# Fitting a minibinder to a helical face of L-dopachrome isomerase

This site on L-dopachrome isomerase, from vascular plants, mixes small hydrophobic side chains with lysines, arginines and acids. A binder has to cover the greasy surface without stranding the neighboring charges away from water.

Target sequence: MPILTISTNTSVDSSTSFYILQEATAAVARVLGKPESSMMVLLNDRVPILFGGSREAAAYGELVSIGAIAPDSNRKVSKALAGILESRLSVPPSRFYIKFYDVKGSNVGYNGSTY

Starting minibinder: SLTEADYLPLKFARMMKELAEEDRREREARRAAGEATEADEEALIPDYVEIPLKGRWVRVTFN

A model of the two together, with the target as the first chain:
């Protein structure tokens, strides 16, 4: 169960959003060793962002997972997502932050219950 | 023939290949150093990715 949220101040049309959602799913699932069927990816565009006093293209991500959050996997996810957002949205890697959250299954609600 | 729209999924596939190669090298290095973990014995990043090309899903294998 990974949940990825990405927010960006750029505008994302429906075609571009489709590719970002698919590529982010594939990258995160593979790096964490989780099935794609248990992934959720949310993409918010046109979110106001100020980073370093600048409104230039930027993005912020959060990845929540039951396990698989560790230095090596986090580094690979950060690299993969930065590459996707640069390719698809022209967000420089230097203007992309992501936070990682390792959670217990009991702290994740799904299907009217928890893990 | 491939269009510009096809290029970005292929660029993504190349990035995934590089990540898989890096993961294998890191796991091998830890094993050689006697520092292998239980996670190192689990499944690795798969040696393929599926991408959309020309309206179809295509498996790109890393070899």
């Amino acid at each position: 169960m990974p949940i990825l949220t990405i927010s960006t101040n750029t505008s994302v049309d429906s075609s571009t959003s489709f590719y970002i959602l698919q590529e982010a799913t594939a990258a995160v699932a593979r790096v964490l060793g989780k099935p794609e069927s248990s992934m959720m990816v949310l993409l918010n565009d046109r979110v106001p962002i100020l980073f370093g006093g600048s409104r230039e293209a930027a993005a912020y991500g959060e990845l929540v997972s039951i396990g698989a959050i560790a230095p090596d996997s986090n580094r690979k996810v950060s690299k993969a997502l930065a590459g996707i957002l640069e390719s698809r949205l022209s967000v420089p890697p230097s203007r992309f932050y992501i936070k990682f959250y390792d959670v217990k299954g009991s702290n994740v609600g799904y299907n009217g219950s928890t893990y | 023939s491939l269009t510009e729209a096809d290029y970005l999924p292929l660029k993504f596939a190349r990035m995934m290949k590089e990540l898989a190669e890096e993961d294998r090298r890191e796991r091998e290095a830890r094993r050689a150093a006697g520092e292998a973990t239980e996670a190192d014995e689990e499944a690795l990043i798969p040696d393929y990715v599926e991408i959309p090309l020309k309206g179809r899903w295509v498996r790109v294998t890393f070899n």

The 63-residue binder laid its first helix across the site, supported by a loop and two strands. Each round altered the best design so far, called the incumbent. All structures and binding effects here came from computation, not experiment.

## Round 1: E42H

Consider E42H, which neither raised nor lowered predicted affinity appreciably. Neither glutamate nor histidine at this binder loop position held a lasting contact with the target, and the starting design remained the incumbent.

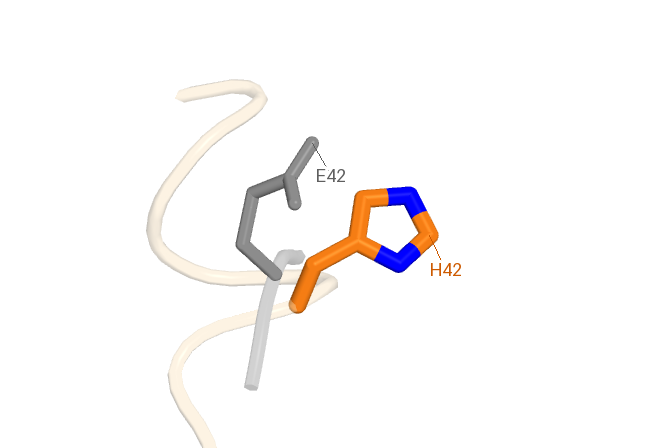
E42H, with no target residue near enough to draw; close-ups show old side chains in gray, new ones in orange and target residues in blue. Throughout, dashed lines are the polar contacts of just the one model drawn; only those that persist from model to model count as bonds in the text.

## Round 2: F12Y

Predicted affinity following F12Y turned out far lower. Phe12, on the binder's first helix, had rested against the target's Glu23, Ala26, Ala27 and Ile84. The variant could not be placed reliably, but this largely nonpolar patch may have lacked room or a partner for the added hydroxyl.

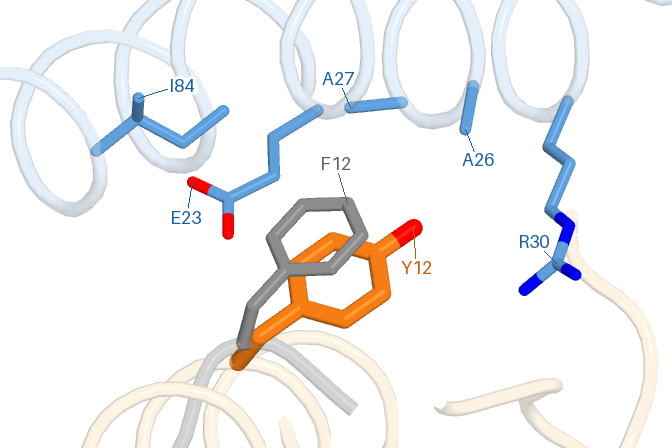
F12Y beside the target's Glu23, Ala26, Ala27, Arg30 and Ile84.

## Round 3: M16I and Y48Q

In simulations, the M16I and Y48Q variant was predicted to bind far less favorably than the incumbent. The binder's helical Met16 had covered the target's Ala27 and Arg30, while Tyr48, on the first strand, had made a backbone hydrogen bond to that arginine. No dependable complex emerged, and either substitution could have been responsible.

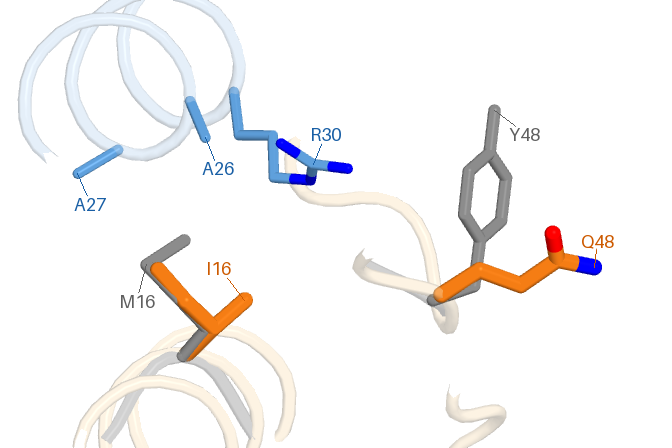
M16I and Y48Q with the target's Ala26, Ala27 and Arg30.

## Round 4: R30S

Computed affinity after R30S stood below the incumbent's. The binder's own Arg30, on the first helix, had formed a salt bridge with the target's Asp72. Serine is too short and uncharged to replace it, a plausible explanation, although the variant's placement was uncertain.

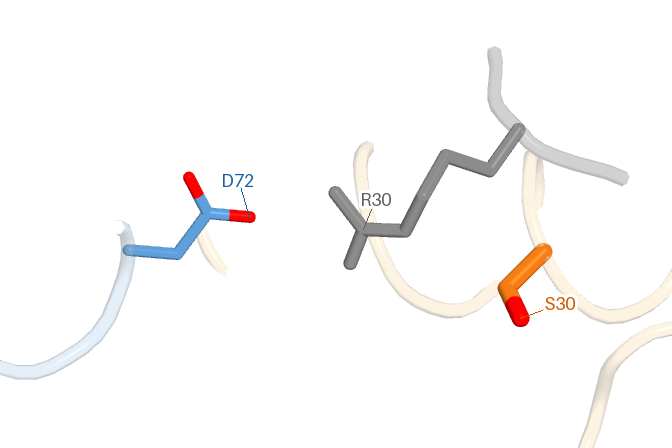
R30S near the target's Asp72.

## Round 5: E22D

Consider E22D, which raised predicted affinity and became the incumbent. Glu22, on the binder helix, had paired with the target's Arg75 and Lys79, whereas the shorter aspartate only grazed Lys79. The contacts did not explain the gain.

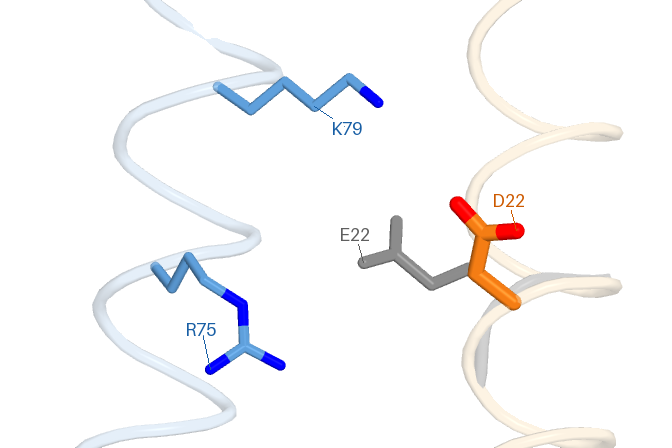
E22D alongside the target's Arg75 and Lys79.

## Round 6: F12V

Modelled affinity following F12V turned out much lower, with no trustworthy docking geometry. Valine probably could not span the target's Ala26, Ala27 and Ile84 as the binder's ring had. Together with tyrosine, this suggested a patch sensitive to both size and polarity.

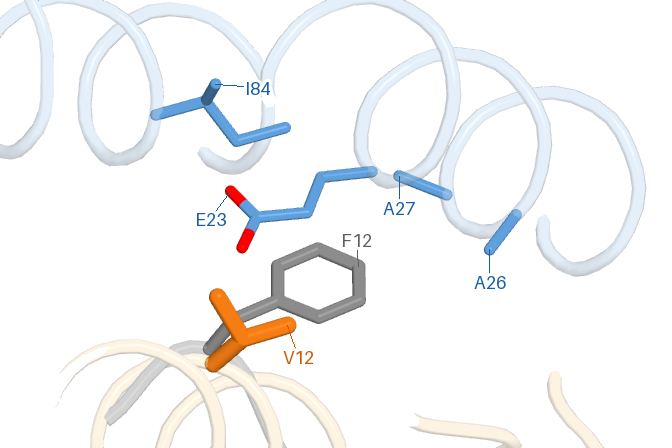
F12V laid onto the earlier design's pose, with the target's Glu23, Ala26, Ala27 and Ile84.

## Round 7: K11L and E26Q

The K11L and E26Q variant was predicted to bind much less favorably, and its position was unresolved. On the binder helix, Lys11 had hydrogen-bonded to the target's Ser87, and Glu26 had bridged to its Arg75 and Lys76. Leucine cannot make that hydrogen bond and glutamine has no charge, but their effects could not be separated.

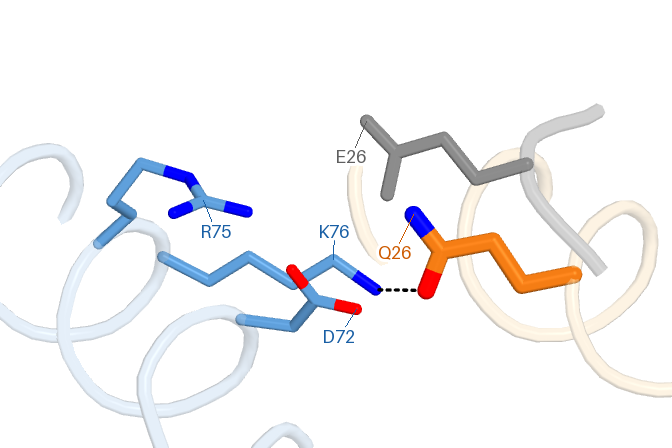
E26Q near the target's Asp72, Arg75 and Lys76.

## Round 8: Y48V

Predicted affinity after Y48V stood far below the incumbent's, without a credible arrangement of the chains. Valine could in principle keep the backbone hydrogen bond to the target's Arg30, so that contact did not explain the loss. Perhaps the ring had helped position the binder's strand.

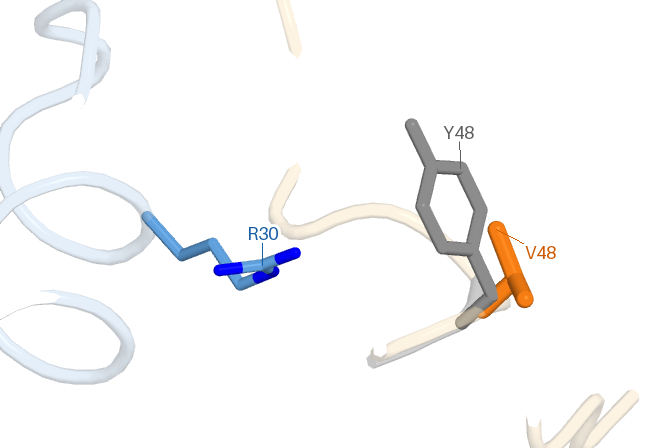
Y48V beside the target's Arg30.

## Round 9: V49E

Consider V49E, which sharply lowered predicted affinity and left the binding mode uncertain. Val49, on the binder's first strand, had leaned against the target's Arg30. An acid might seem a natural partner, but arginine also has a hydrocarbon stem, and nonpolar contact may have mattered more here.

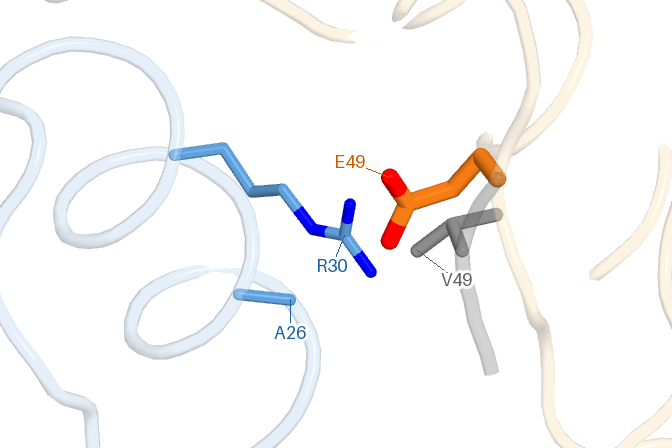
V49E with the target's Ala26 and Arg30.

## Round 10: E26R

Computed affinity following E26R turned out far lower. The binder's Glu26 had sat near the target's like-charged Asp72 while pairing with Arg75 and Lys76. No reliable complex formed, but reversing the charge probably cost more against those basic residues than it recovered from the acid.

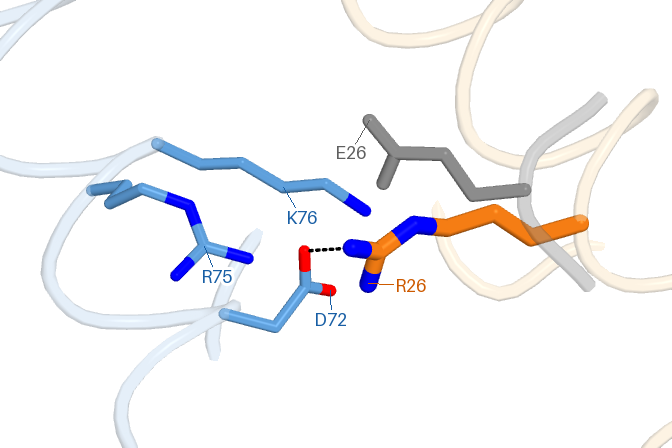
E26R among the target's Asp72, Arg75 and Lys76.

## Round 11: R30D and E50Q

In simulations, the R30D and E50Q variant was predicted to bind less favorably. The binder lost its salt bridge to the target's Asp72 and its strand's faint touch between Glu50 and the target's Arg30, while hydrophobic contacts along the helix shifted. This echoed R30S, although neither substitution was isolated.

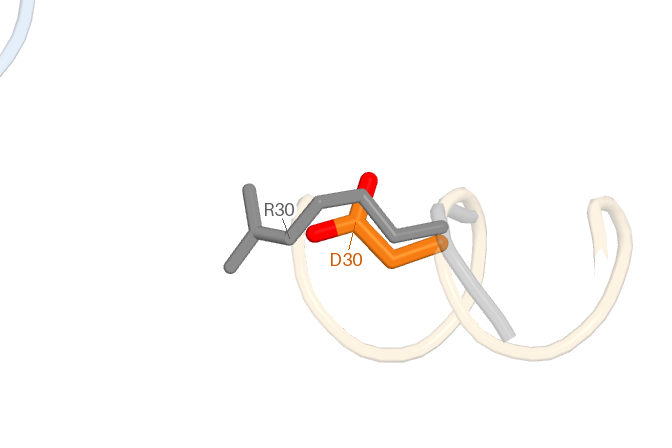
R30D, with the old binder laid onto the new pose and no target residue near enough to draw.

## Round 12: P9S

Predicted affinity after P9S stood far above the incumbent's, so serine was carried forward. Pro9, early in the binder helix, had only brushed the target's Tyr19, Glu23 and Arg88. Ser9 hydrogen-bonded to Arg88, and the binder's Ala5 settled against Tyr19, although its Lys11 lost the hydrogen bond to Ser87. The new bond probably helped, as may removing a proline, which lacks the amide hydrogen used in helical bonding.

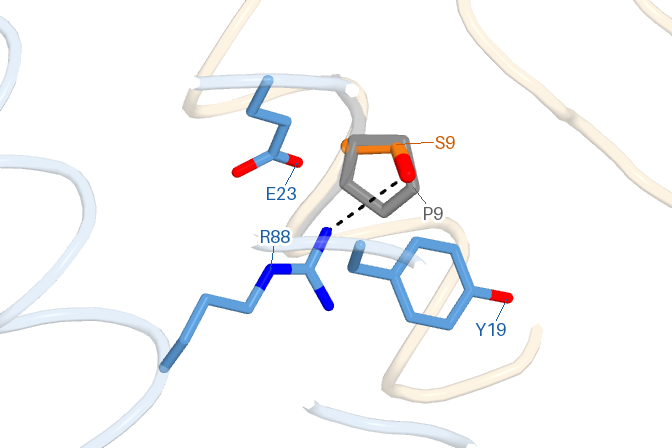
P9S with the target's Tyr19, Glu23 and Arg88.

## Round 13: E42H

Consider E42H on this new incumbent: predicted affinity was again about the same. The binder's loop residue still made no persistent target contact, and histidine was not kept.

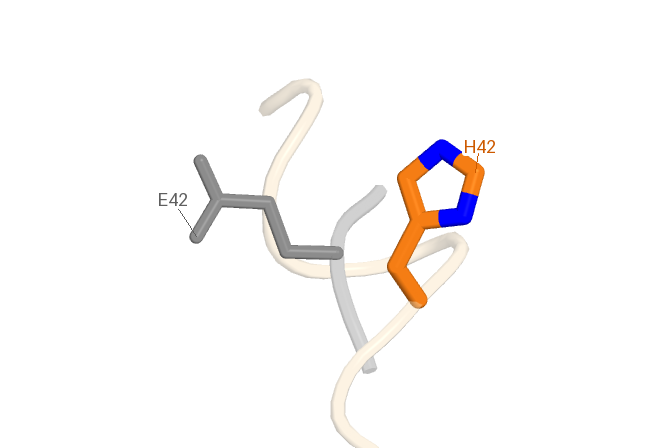
E42H, with no target residue within drawing range.

## Round 14: L19Y

Modelled affinity following L19Y turned out lower. Leu19, midway along the binder helix, had lain against the target's Lys76 and Ala80. Tyrosine kept Lys76 but reached toward the target's Arg30 and Val31 in place of Ala80, and the salt bridge to Asp72 disappeared. The larger ring may have nudged the helix out of position.

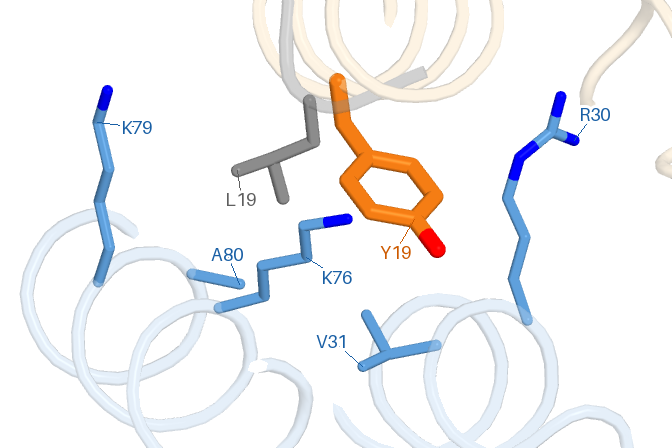
L19Y amid the target's Arg30, Val31, Lys76, Lys79 and Ala80.

## Round 15: L8N

The L8N variant was computed to bind less favorably than the incumbent. Both side chains, near the start of the binder helix, touched the target's Arg88. The polar asparagine was presumably a poorer cover for the arginine's hydrocarbon portion.

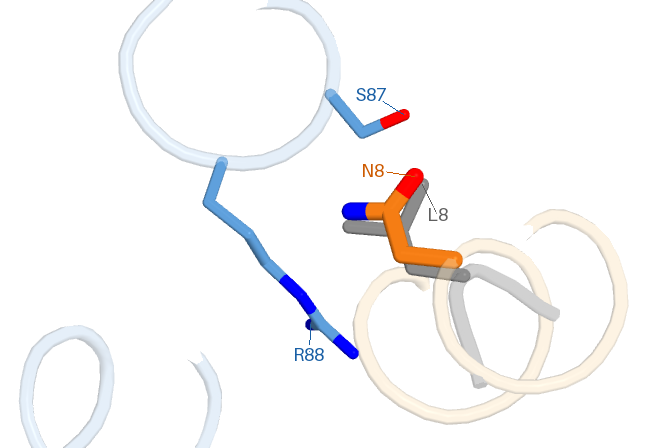
L8N next to the target's Ser87 and Arg88.

## Round 16: L8F

Computed affinity after L8F stood far below the incumbent's. Phenylalanine kept the target's Arg88 and added Ser87, but farther along the helix, the binder's Leu19 lost Ala80 and its Glu26 lost Arg75. Extra bulk at one end may have unseated the other, so greater hydrophobic area was not enough.

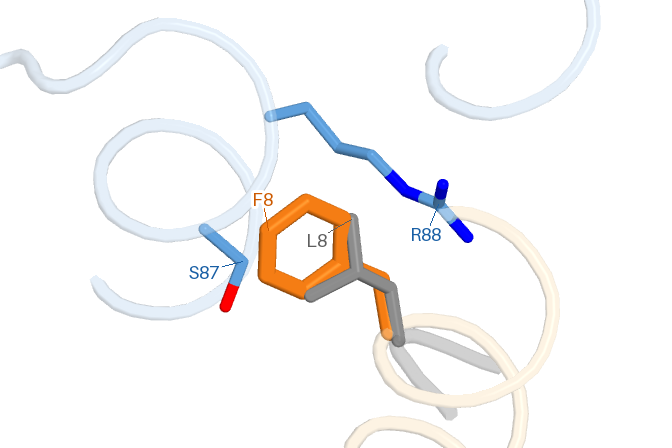
L8F next to the target's Ser87 and Arg88.

## Round 17: K11V and D22Q

Consider K11V with D22Q, which greatly lowered predicted affinity and gave no convincing placement. The binder's Lys11 and Asp22 had only skimmed the target's Ser87 and Lys79, respectively, so contacts explained little. Both substitutions removed a charge, and neither was tested alone.

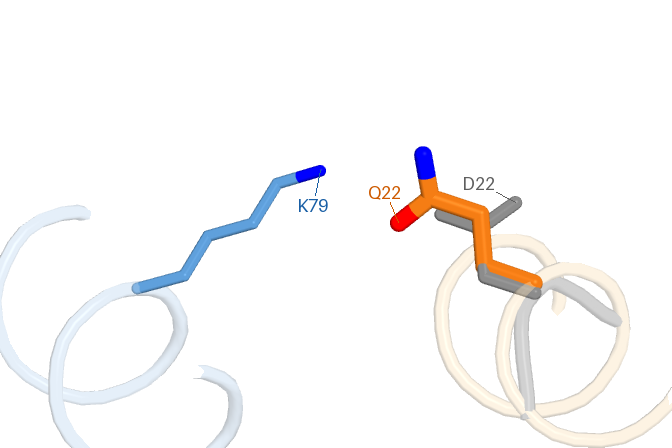
D22Q laid onto the earlier design's pose, near the target's Lys79.

## Round 18: I45A

Predicted affinity following I45A turned out essentially unchanged, and the incumbent stayed. In the binder loop, alanine kept contact with the target's Arg30 but gave up Val31. The salt bridge to Asp72 also lapsed, while the binder's Pro46 gained a backbone hydrogen bond to the target's Arg30, perhaps in compensation.

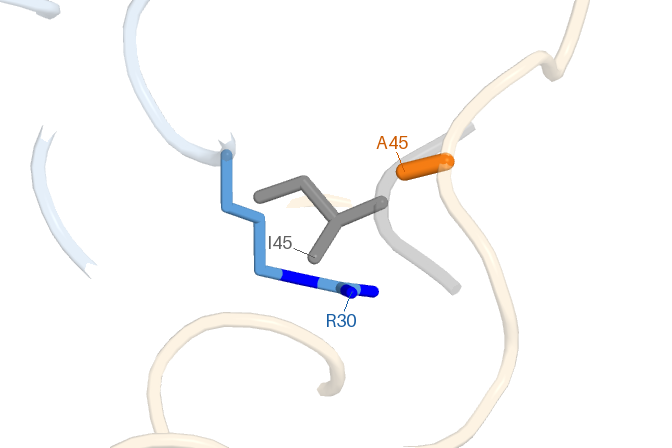
I45A with the target's Arg30, the old binder laid onto the new pose.

## Round 19: A5D and L19I

In simulations, the A5D and L19I variant was predicted to bind more favorably, and it became the incumbent. On the binder helix, Asp5 retained alanine's contact with the target's Tyr19 and added a salt bridge to Arg88. Ile19 kept the target's Lys76 and Ala80 and also reached Lys79. Either the charge pairing or the reshaped packing could have supplied the gain.

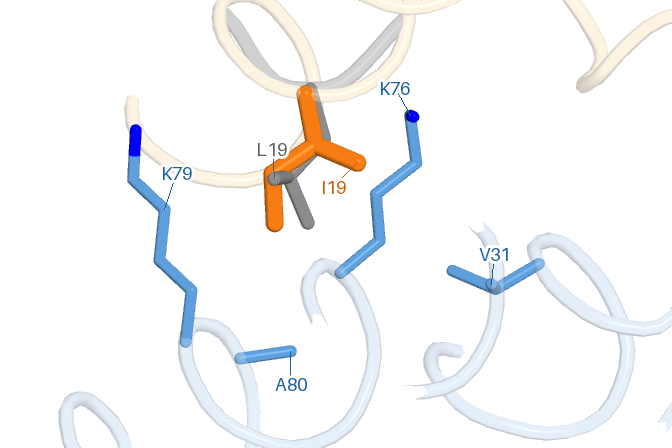
L19I with the target's Val31, Lys76, Lys79 and Ala80.

## What the predictions favored

The best design carried A5D, P9S, L19I and E22D. It had a confidently modelled interface and was predicted to bind far better than the start.

Final sequence: SLTEDDYLSLKFARMMKEIAEDDRREREARRAAGEATEADEEALIPDYVEIPLKGRWVRVTFN

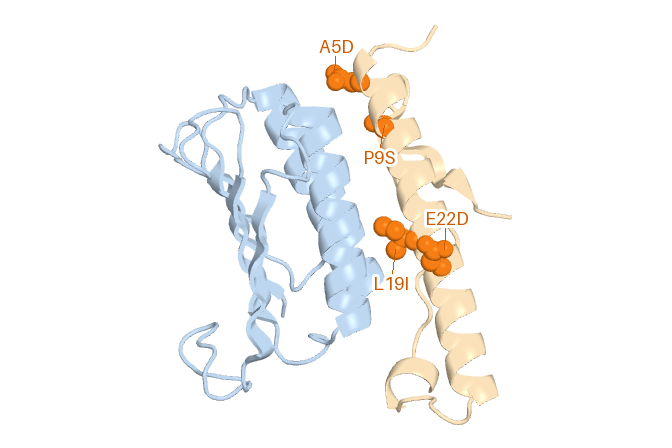
The final complex, with the target pale blue, the binder pale orange and side chains that differ from the start as orange spheres.

At the center, the predictions favored phenylalanine at binder position 12, over the target's Ala26, Ala27 and Ile84, flanked by Met15 and Met16. Position 19 suited a medium aliphatic side chain against the target's Lys76 and Ala80. Around the target's Arg88, the favored arrangement was leucine at binder position 8 and a small hydrogen-bonding residue at 9, possibly helped by an acid at 5.

Toward the helix's other end, the best design set binder acids at 22, 23 and 26 against the target's Arg75, Lys76 and Lys79, with Asp22 now forming a salt bridge to Lys79. Arginine was preferred at binder position 30, opposite the target's Asp72, although that bridge was not indispensable. The binder's Tyr48 and Val49 were best left beside the target's Arg30, whereas loop positions 42 and 45 tolerated the changes tried.

The predictions argued against aromatic bulk at binder positions 8 and 19, a polar residue at 8, adding a hydroxyl or shrinking the side chain at 12, positive charge at 26, and an acid at 49.